Single mutations in a minibinder designed against Mycoplasmopsis CDSB

Target sequence (CDSB): MDSLALKVLEWKSEFWEKNNQKLSKFTVPVAIDKDEIYFVNGLLEWKNEYENTGKHFLIDLAKAIDKNGKDVTIKEGIVGIDTSALYKMNLKEFIDKLSDSNWDDRPYLGLADSIKLADYVTKLVNDESSKLIVLKKKNDTCKINMQENE

Starting minibinder sequence (94 residues): HKKRKNNAKDEIVELYKAIIYKIIVVILRLKKKARSDDDDDEDEEKRKERKKDAKEIRKLFNKLVDSPDGDPETLQKLLTEIDEFVQYLLKKLQ

Predicted complex (target, then binder):
Amino acid sequence: MDSLALKVLEWKSEFWEKNNQKLSKFTVPVAIDKDEIYFVNGLLEWKNEYENTGKHFLIDLAKAIDKNGKDVTIKEGIVGIDTSALYKMNLKEFIDKLSDSNWDDRPYLGLADSIKLADYVTKLVNDESSKLIVLKKKNDTCKINMQENE
Amino acid sequence: HKKRKNNAKDEIVELYKAIIYKIIVVILRLKKKARSDDDDDEDEEKRKERKKDAKEIRKLFNKLVDSPDGDPETLQKLLTEIDEFVQYLLKKLQ
Repeated sequence: MDSLALKVLEWKSEFWEKNNQKLSKFTVPVAIDKDEIYFVNGLLEWKNEYENTGKHFLIDLAKAIDKNGKDVTIKEGIVGIDTSALYKMNLKEFIDKLSDSNWDDRPYLGLADSIKLADYVTKLVNDESSKLIVLKKKNDTCKINMQENE
Repeated sequence: HKKRKNNAKDEIVELYKAIIYKIIVVILRLKKKARSDDDDDEDEEKRKERKKDAKEIRKLFNKLVDSPDGDPETLQKLLTEIDEFVQYLLKKLQ
């Protein structure tokens, strides 16, 4: 399952639309530990307020990497990464909510962007006031339960 | 038969993918350990050690952030150093 890490993935429309207060259309997994997956939101647009947060960055769409390690261009609508919150979900549920069964063909972030993502996430996790948002299945309604610090 | 034409870049890419994932797992495990400790004396020593470990992995990581386009030998050496430290921490944090 390491193959999911650092990929630029897209949620099913129904799941994302019902959860758009918290979730973006795009998601990037940052860690998988047993049956848990940790991920962040992709940004659909860049806003001036992001420049001073230290939790948002633009990605280089032309430097993404395919499954064979070759450069590819991301042609989706993602422009950046939002690390202001870290999300956790059951791994099987996560995969079930992805837009296609063929996620293996989705690109990875480029090397520089992957390093930057890990740098931002490590800062977030080490911040004692940090926010971990756990997404749990609750009667199969696709709702998000808000929990802080797990 | 061909020289090592196509393996230096591919090795670095494989190391990046494997190592970045493990760094985040290590840091998540360090945070989980911090939450489960509530003994005052052991908390202080364990907190100091975990902060030292987090500082060291961040220091190594900053070298990567500063030089993502470095020459392949330097990058591979740095990634190997990070991988060794990450393996040490994964064993420690079982």

The site on CDSB combined a helix (L111 to N126) with nearby strand residues (V30 to D33, Y38) and loops (A5, L6, Y108). Binder helix 1 laid a largely hydrophobic face across this surface, and helix 2 met the target helix around I115 and D119. All structures and binding effects were computed rather than measured. Each mutant was built on, and compared with, the best design so far, called the reference.

(1) With L28E, the reference was predicted to remain by far the better binder. The leucine, in helix 1, had rested against target Y38 and V125, whereas the mutant could not be placed reliably on the target. This hydrophobic patch probably could not accommodate a charge.

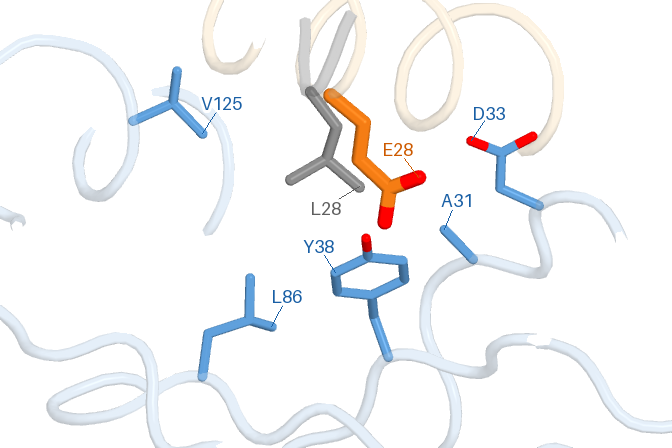
L28E, with the old side chain in gray, the new one in orange, and target A31, D33, Y38, L86 and V125 in blue. Dashes in these pictures mark polar contacts in a single prediction; the text counts only contacts that most of the models share.

(2) The R29K mutant was set against the reference, and its predicted binding was inferior. The helix 1 arginine had formed a salt bridge with target D33; with lysine, the binding arrangement was uncertain. Positive charge alone apparently did not replace arginine's reach and hydrogen-bonding geometry.

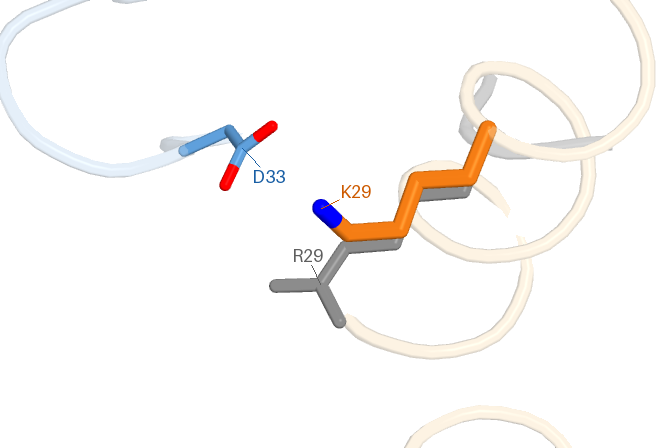
R29K beside target D33.

(3) Y21Q made predicted binding much stronger. The helix 1 tyrosine had touched target D2, A5, A31 and I32 and hydrogen-bonded to the I32 backbone. Glutamine kept that bond and the A5 contact, while binder V13 gained contact with target I65. A slimmer polar residue may have let the helix settle better. This mutant became the reference.

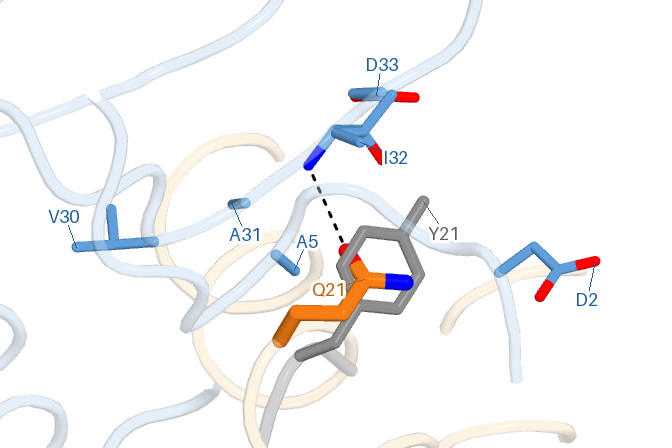
Y21Q with target D2, A5 and V30 to D33.

(4) When Y16L was applied, binding was expected to weaken. Both residues lay against target L111 and I115 from helix 1, and binder Q21 even gained a hydrogen bond to target S3. The contacts did not explain the decline, although leucine may have covered the surface less fully than a ring.

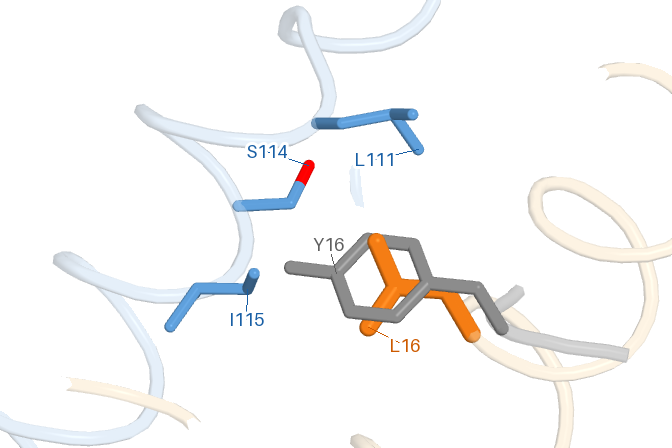
Y16L with target L111, S114 and I115.

(5) Relative to the reference, R35K was predicted to bind about equally well. The helix 1 arginine had only grazed target N149 and E150, whereas lysine lay against N149 and hydrogen-bonded to its backbone. This peripheral bond seemed to add little, and the mutation was not kept.

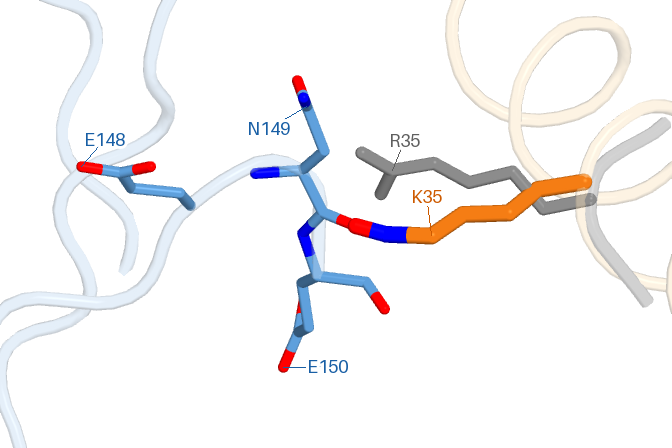
R35K near target E148, N149 and E150.

(6) Q21L greatly weakened predicted binding. Leucine touched target A5 and L6 but lost the hydrogen bond to the I32 backbone. Taken with the tyrosine result, this suggested that the position suited a side chain both polar and modest in size.

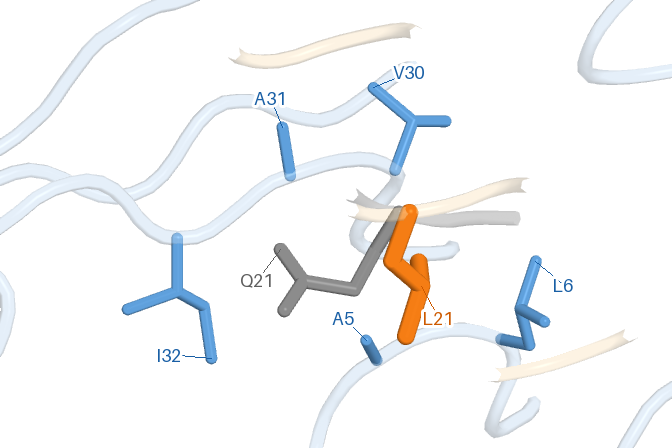
Q21L with target A5, L6 and V30 to I32.

(7) With F61W, the reference was expected to remain the better binder. The phenylalanine, in helix 2, had sat against target A118 and D119. Tryptophan kept both contacts, reached I115 and hydrogen-bonded to D119. These gains did not account for the result; the larger ring may have fitted awkwardly between the helices.

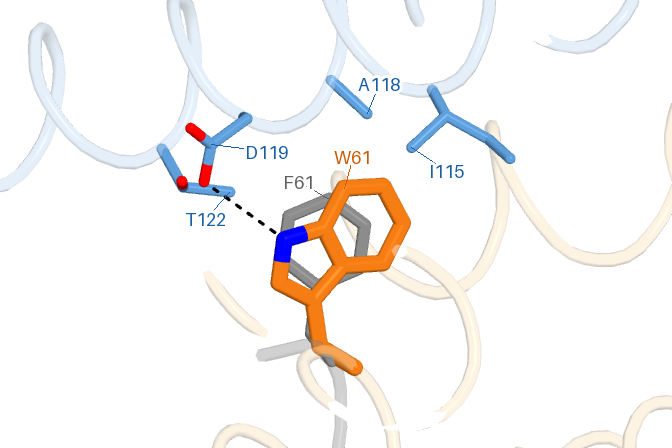
F61W with target I115, A118, D119 and T122.

(8) Set against the reference, F61M showed superior computed binding. Methionine touched the same target residues, A118 and D119, and its flexible chain perhaps fitted them better than a rigid ring. Binder K17 also reached target L6, binder Q21 exchanged its hydrogen bond to target I32 for one to S3, and binder R29 no longer lay near the like charge of target K34. The new reference was Y21Q+F61M.

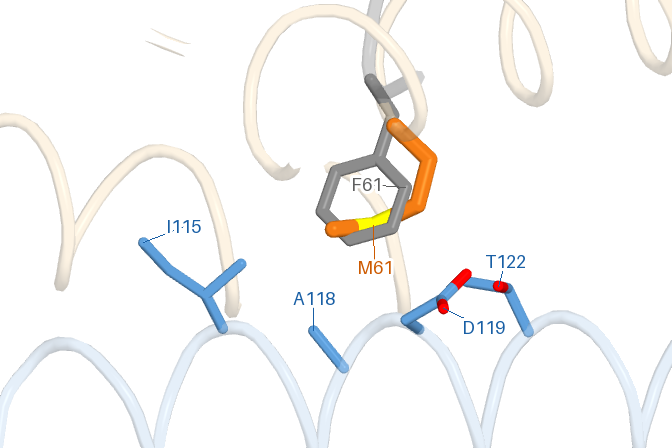
F61M with target I115, A118, D119 and T122.

(9) R29I made modelled binding much weaker. The salt bridge to target D33 disappeared, and isoleucine found no stable contact in its place. Together with R29K, this pointed to a specific preference for arginine.

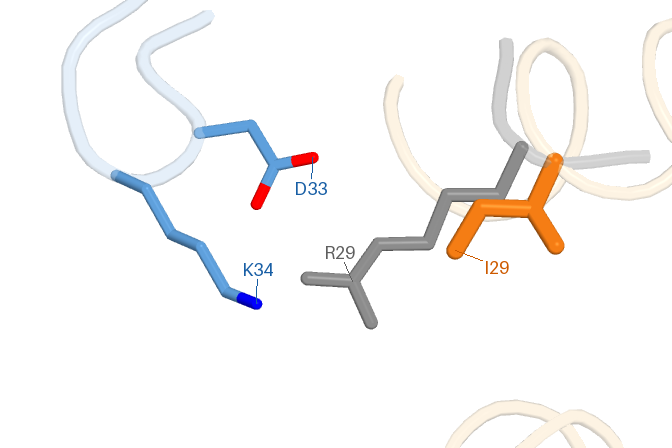
R29I near target D33 and K34.

(10) When I23Q was introduced, binding was predicted to weaken sharply. The helix 1 isoleucine had only brushed target T122, glutamine made no lasting contact, and binder Q21 lost its bond to target S3. These small changes hardly explained so large a decline; isoleucine may have supported the binder's own fold.

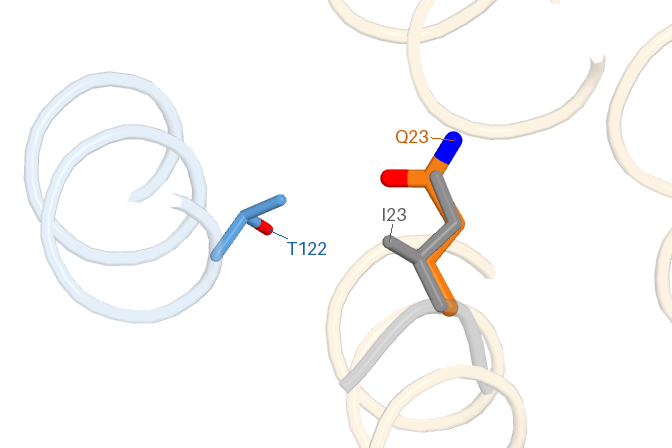
I23Q near target T122.

(11) Relative to the reference, L28D was expected to bind far worse. Leucine's packing against target Y38 and V125 gave way to a complex with no dependable arrangement. As with glutamate, the likely cost was stripping water from a carboxylate against a nonpolar surface.

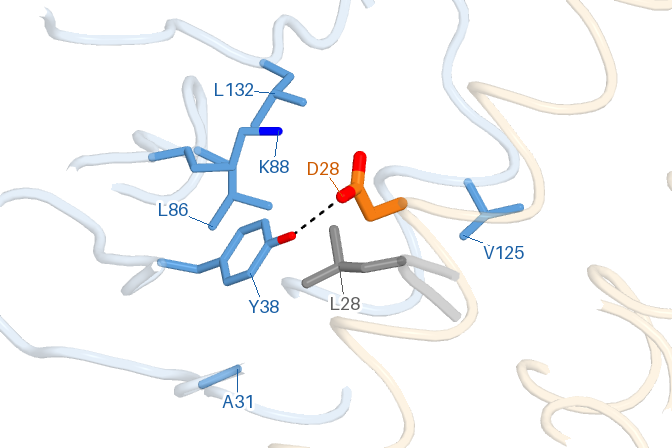
L28D with target A31, Y38, L86, K88, V125 and L132.

(12) K17N weakened computed binding. The helix 1 lysine had spanned target L6 and Y108, but asparagine reached only L6. A new salt bridge between binder K9 and target D71 did not compensate, suggesting that lysine's hydrocarbon stem had supplied useful packing.

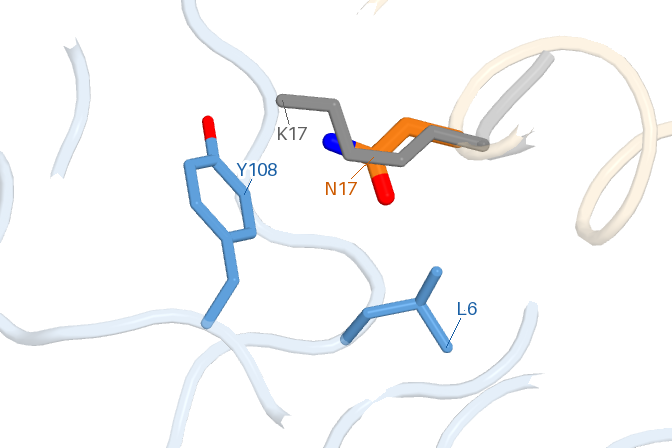
K17N with target L6 and Y108.

(13) With M61H, the reference was predicted to stay far ahead as a binder. Histidine still met target A118 and D119, although binder K17 lost target L6 and binder Q21 switched its hydrogen bond from target S3 to I32. A rigid, polar ring was probably a poor substitute for flexible, nonpolar methionine.

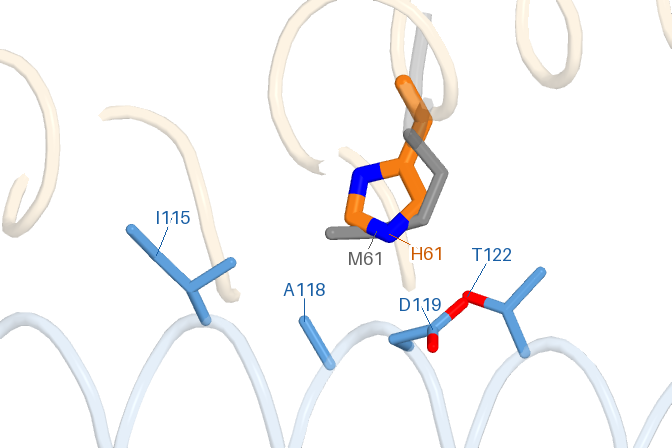
M61H with target I115, A118, D119 and T122.

(14) Compared with the reference, V65T had inferior modelled binding. The helix 2 valine had touched target D119, whereas threonine touched I115, and binder K17 and Q21 shifted as in M61H. Because valine and threonine are similar in shape, the added polarity was a plausible cause.

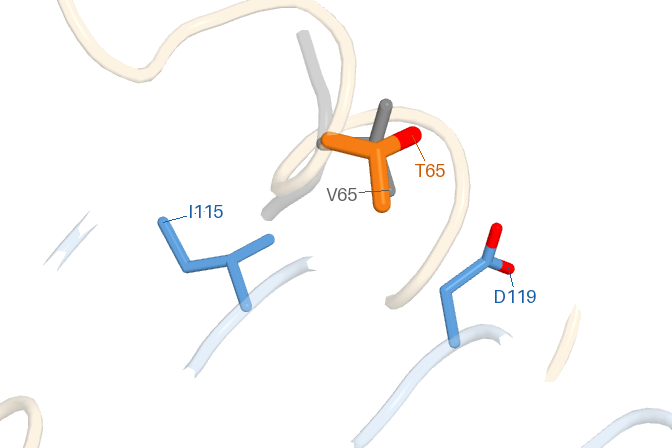
V65T with target I115 and D119.

(15) Y16F made no clear difference to predicted binding and was not kept. Phenylalanine preserved the contacts with target L111 and I115 and picked up S114, which binder I20 lost. Alongside Y16L, this implied that the aromatic ring mattered more than the hydroxyl in this background.

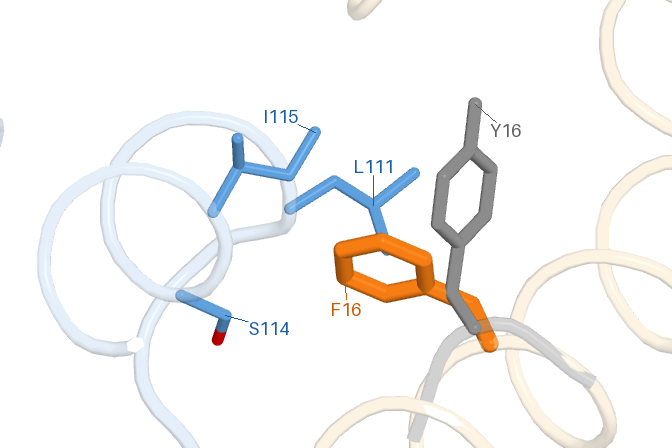
Y16F with target L111, S114 and I115.

(16) When K17I was applied, binding was expected to strengthen. Isoleucine retained target L6 and Y108, presumably suiting them better as a wholly nonpolar side chain. Neighbouring binder Y16 left target I115, gained L6 and G110, and hydrogen-bonded to the L109 backbone. The reference became K17I+Y21Q+F61M.

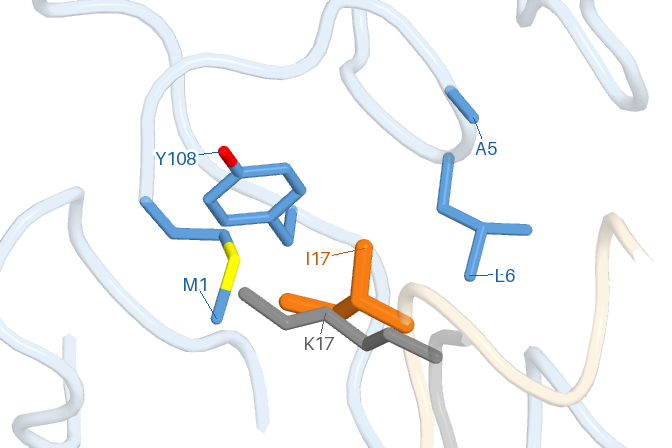
K17I with target M1, A5, L6 and Y108.

(17) Relative to the reference, P68K was predicted to bind worse. The loop proline had rested on target A112; lysine met I115 instead, and binder Y16 lost target G110. Proline's rigidity may have helped hold the loop in place.

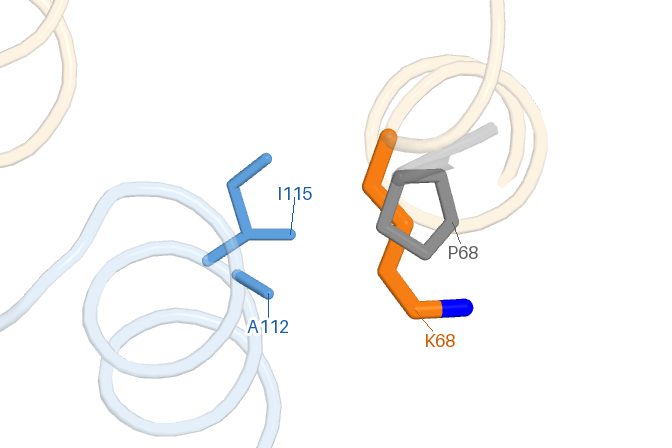
P68K with target A112 and I115.

(18) Q94F greatly weakened modelled binding. The binder's terminal glutamine had made only glancing contact with target K34, phenylalanine had no consistent partner, and binder Y16 lost target G110. The contacts left the size of this effect unexplained.

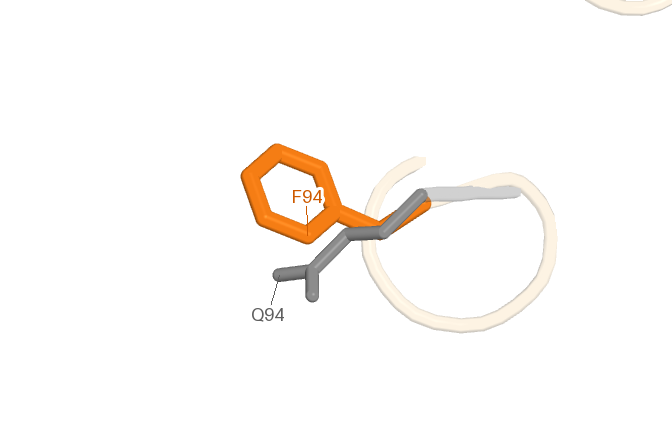
Q94F, with no target residue close enough to be drawn.

The best design was K17I+Y21Q+F61M, which had a confidently modelled interface and was predicted to bind far better than the starting minibinder.

Final sequence: HKKRKNNAKDEIVELYIAIIQKIIVVILRLKKKARSDDDDDEDEEKRKERKKDAKEIRKLMNKLVDSPDGDPETLQKLLTEIDEFVQYLLKKLQ

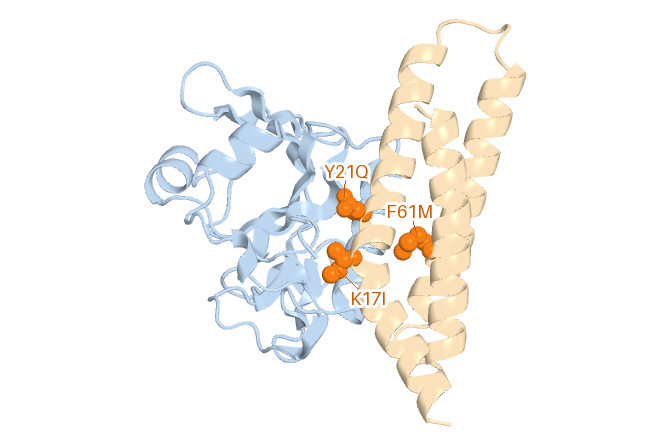
The final complex, with the target in pale blue, the binder in pale orange and the side chains changed by K17I+Y21Q+F61M as orange spheres.

Overall, the predictions favored a hydrophobic face on binder helix 1 with specific polar partners for the target strand. They preferred an aromatic ring at position 16 against target L111, isoleucine at 17 against L6 and Y108, and leucine at 28 against Y38 and V125. Binder I20, I24 and I27 continued this face but were not varied. The favored polar residues were glutamine at 21, within hydrogen-bonding reach of target I32 or S3, and arginine at 29, paired with target D33. On helix 2, flexible methionine at 61 and nonpolar valine at 65 suited the target helix around A118 and D119, followed by proline at 68 in the loop.

The predictions disfavored acidic residues at binder position 28, lysine or isoleucine at 29, tyrosine or leucine at 21, rings at 61, and small polar residues at 17 or 65. They also favored retaining binder I23 and Q94, despite their minimal target contact. Across the site, a side chain's size and polarity appeared to guide predicted binding better than how many target residues it touched.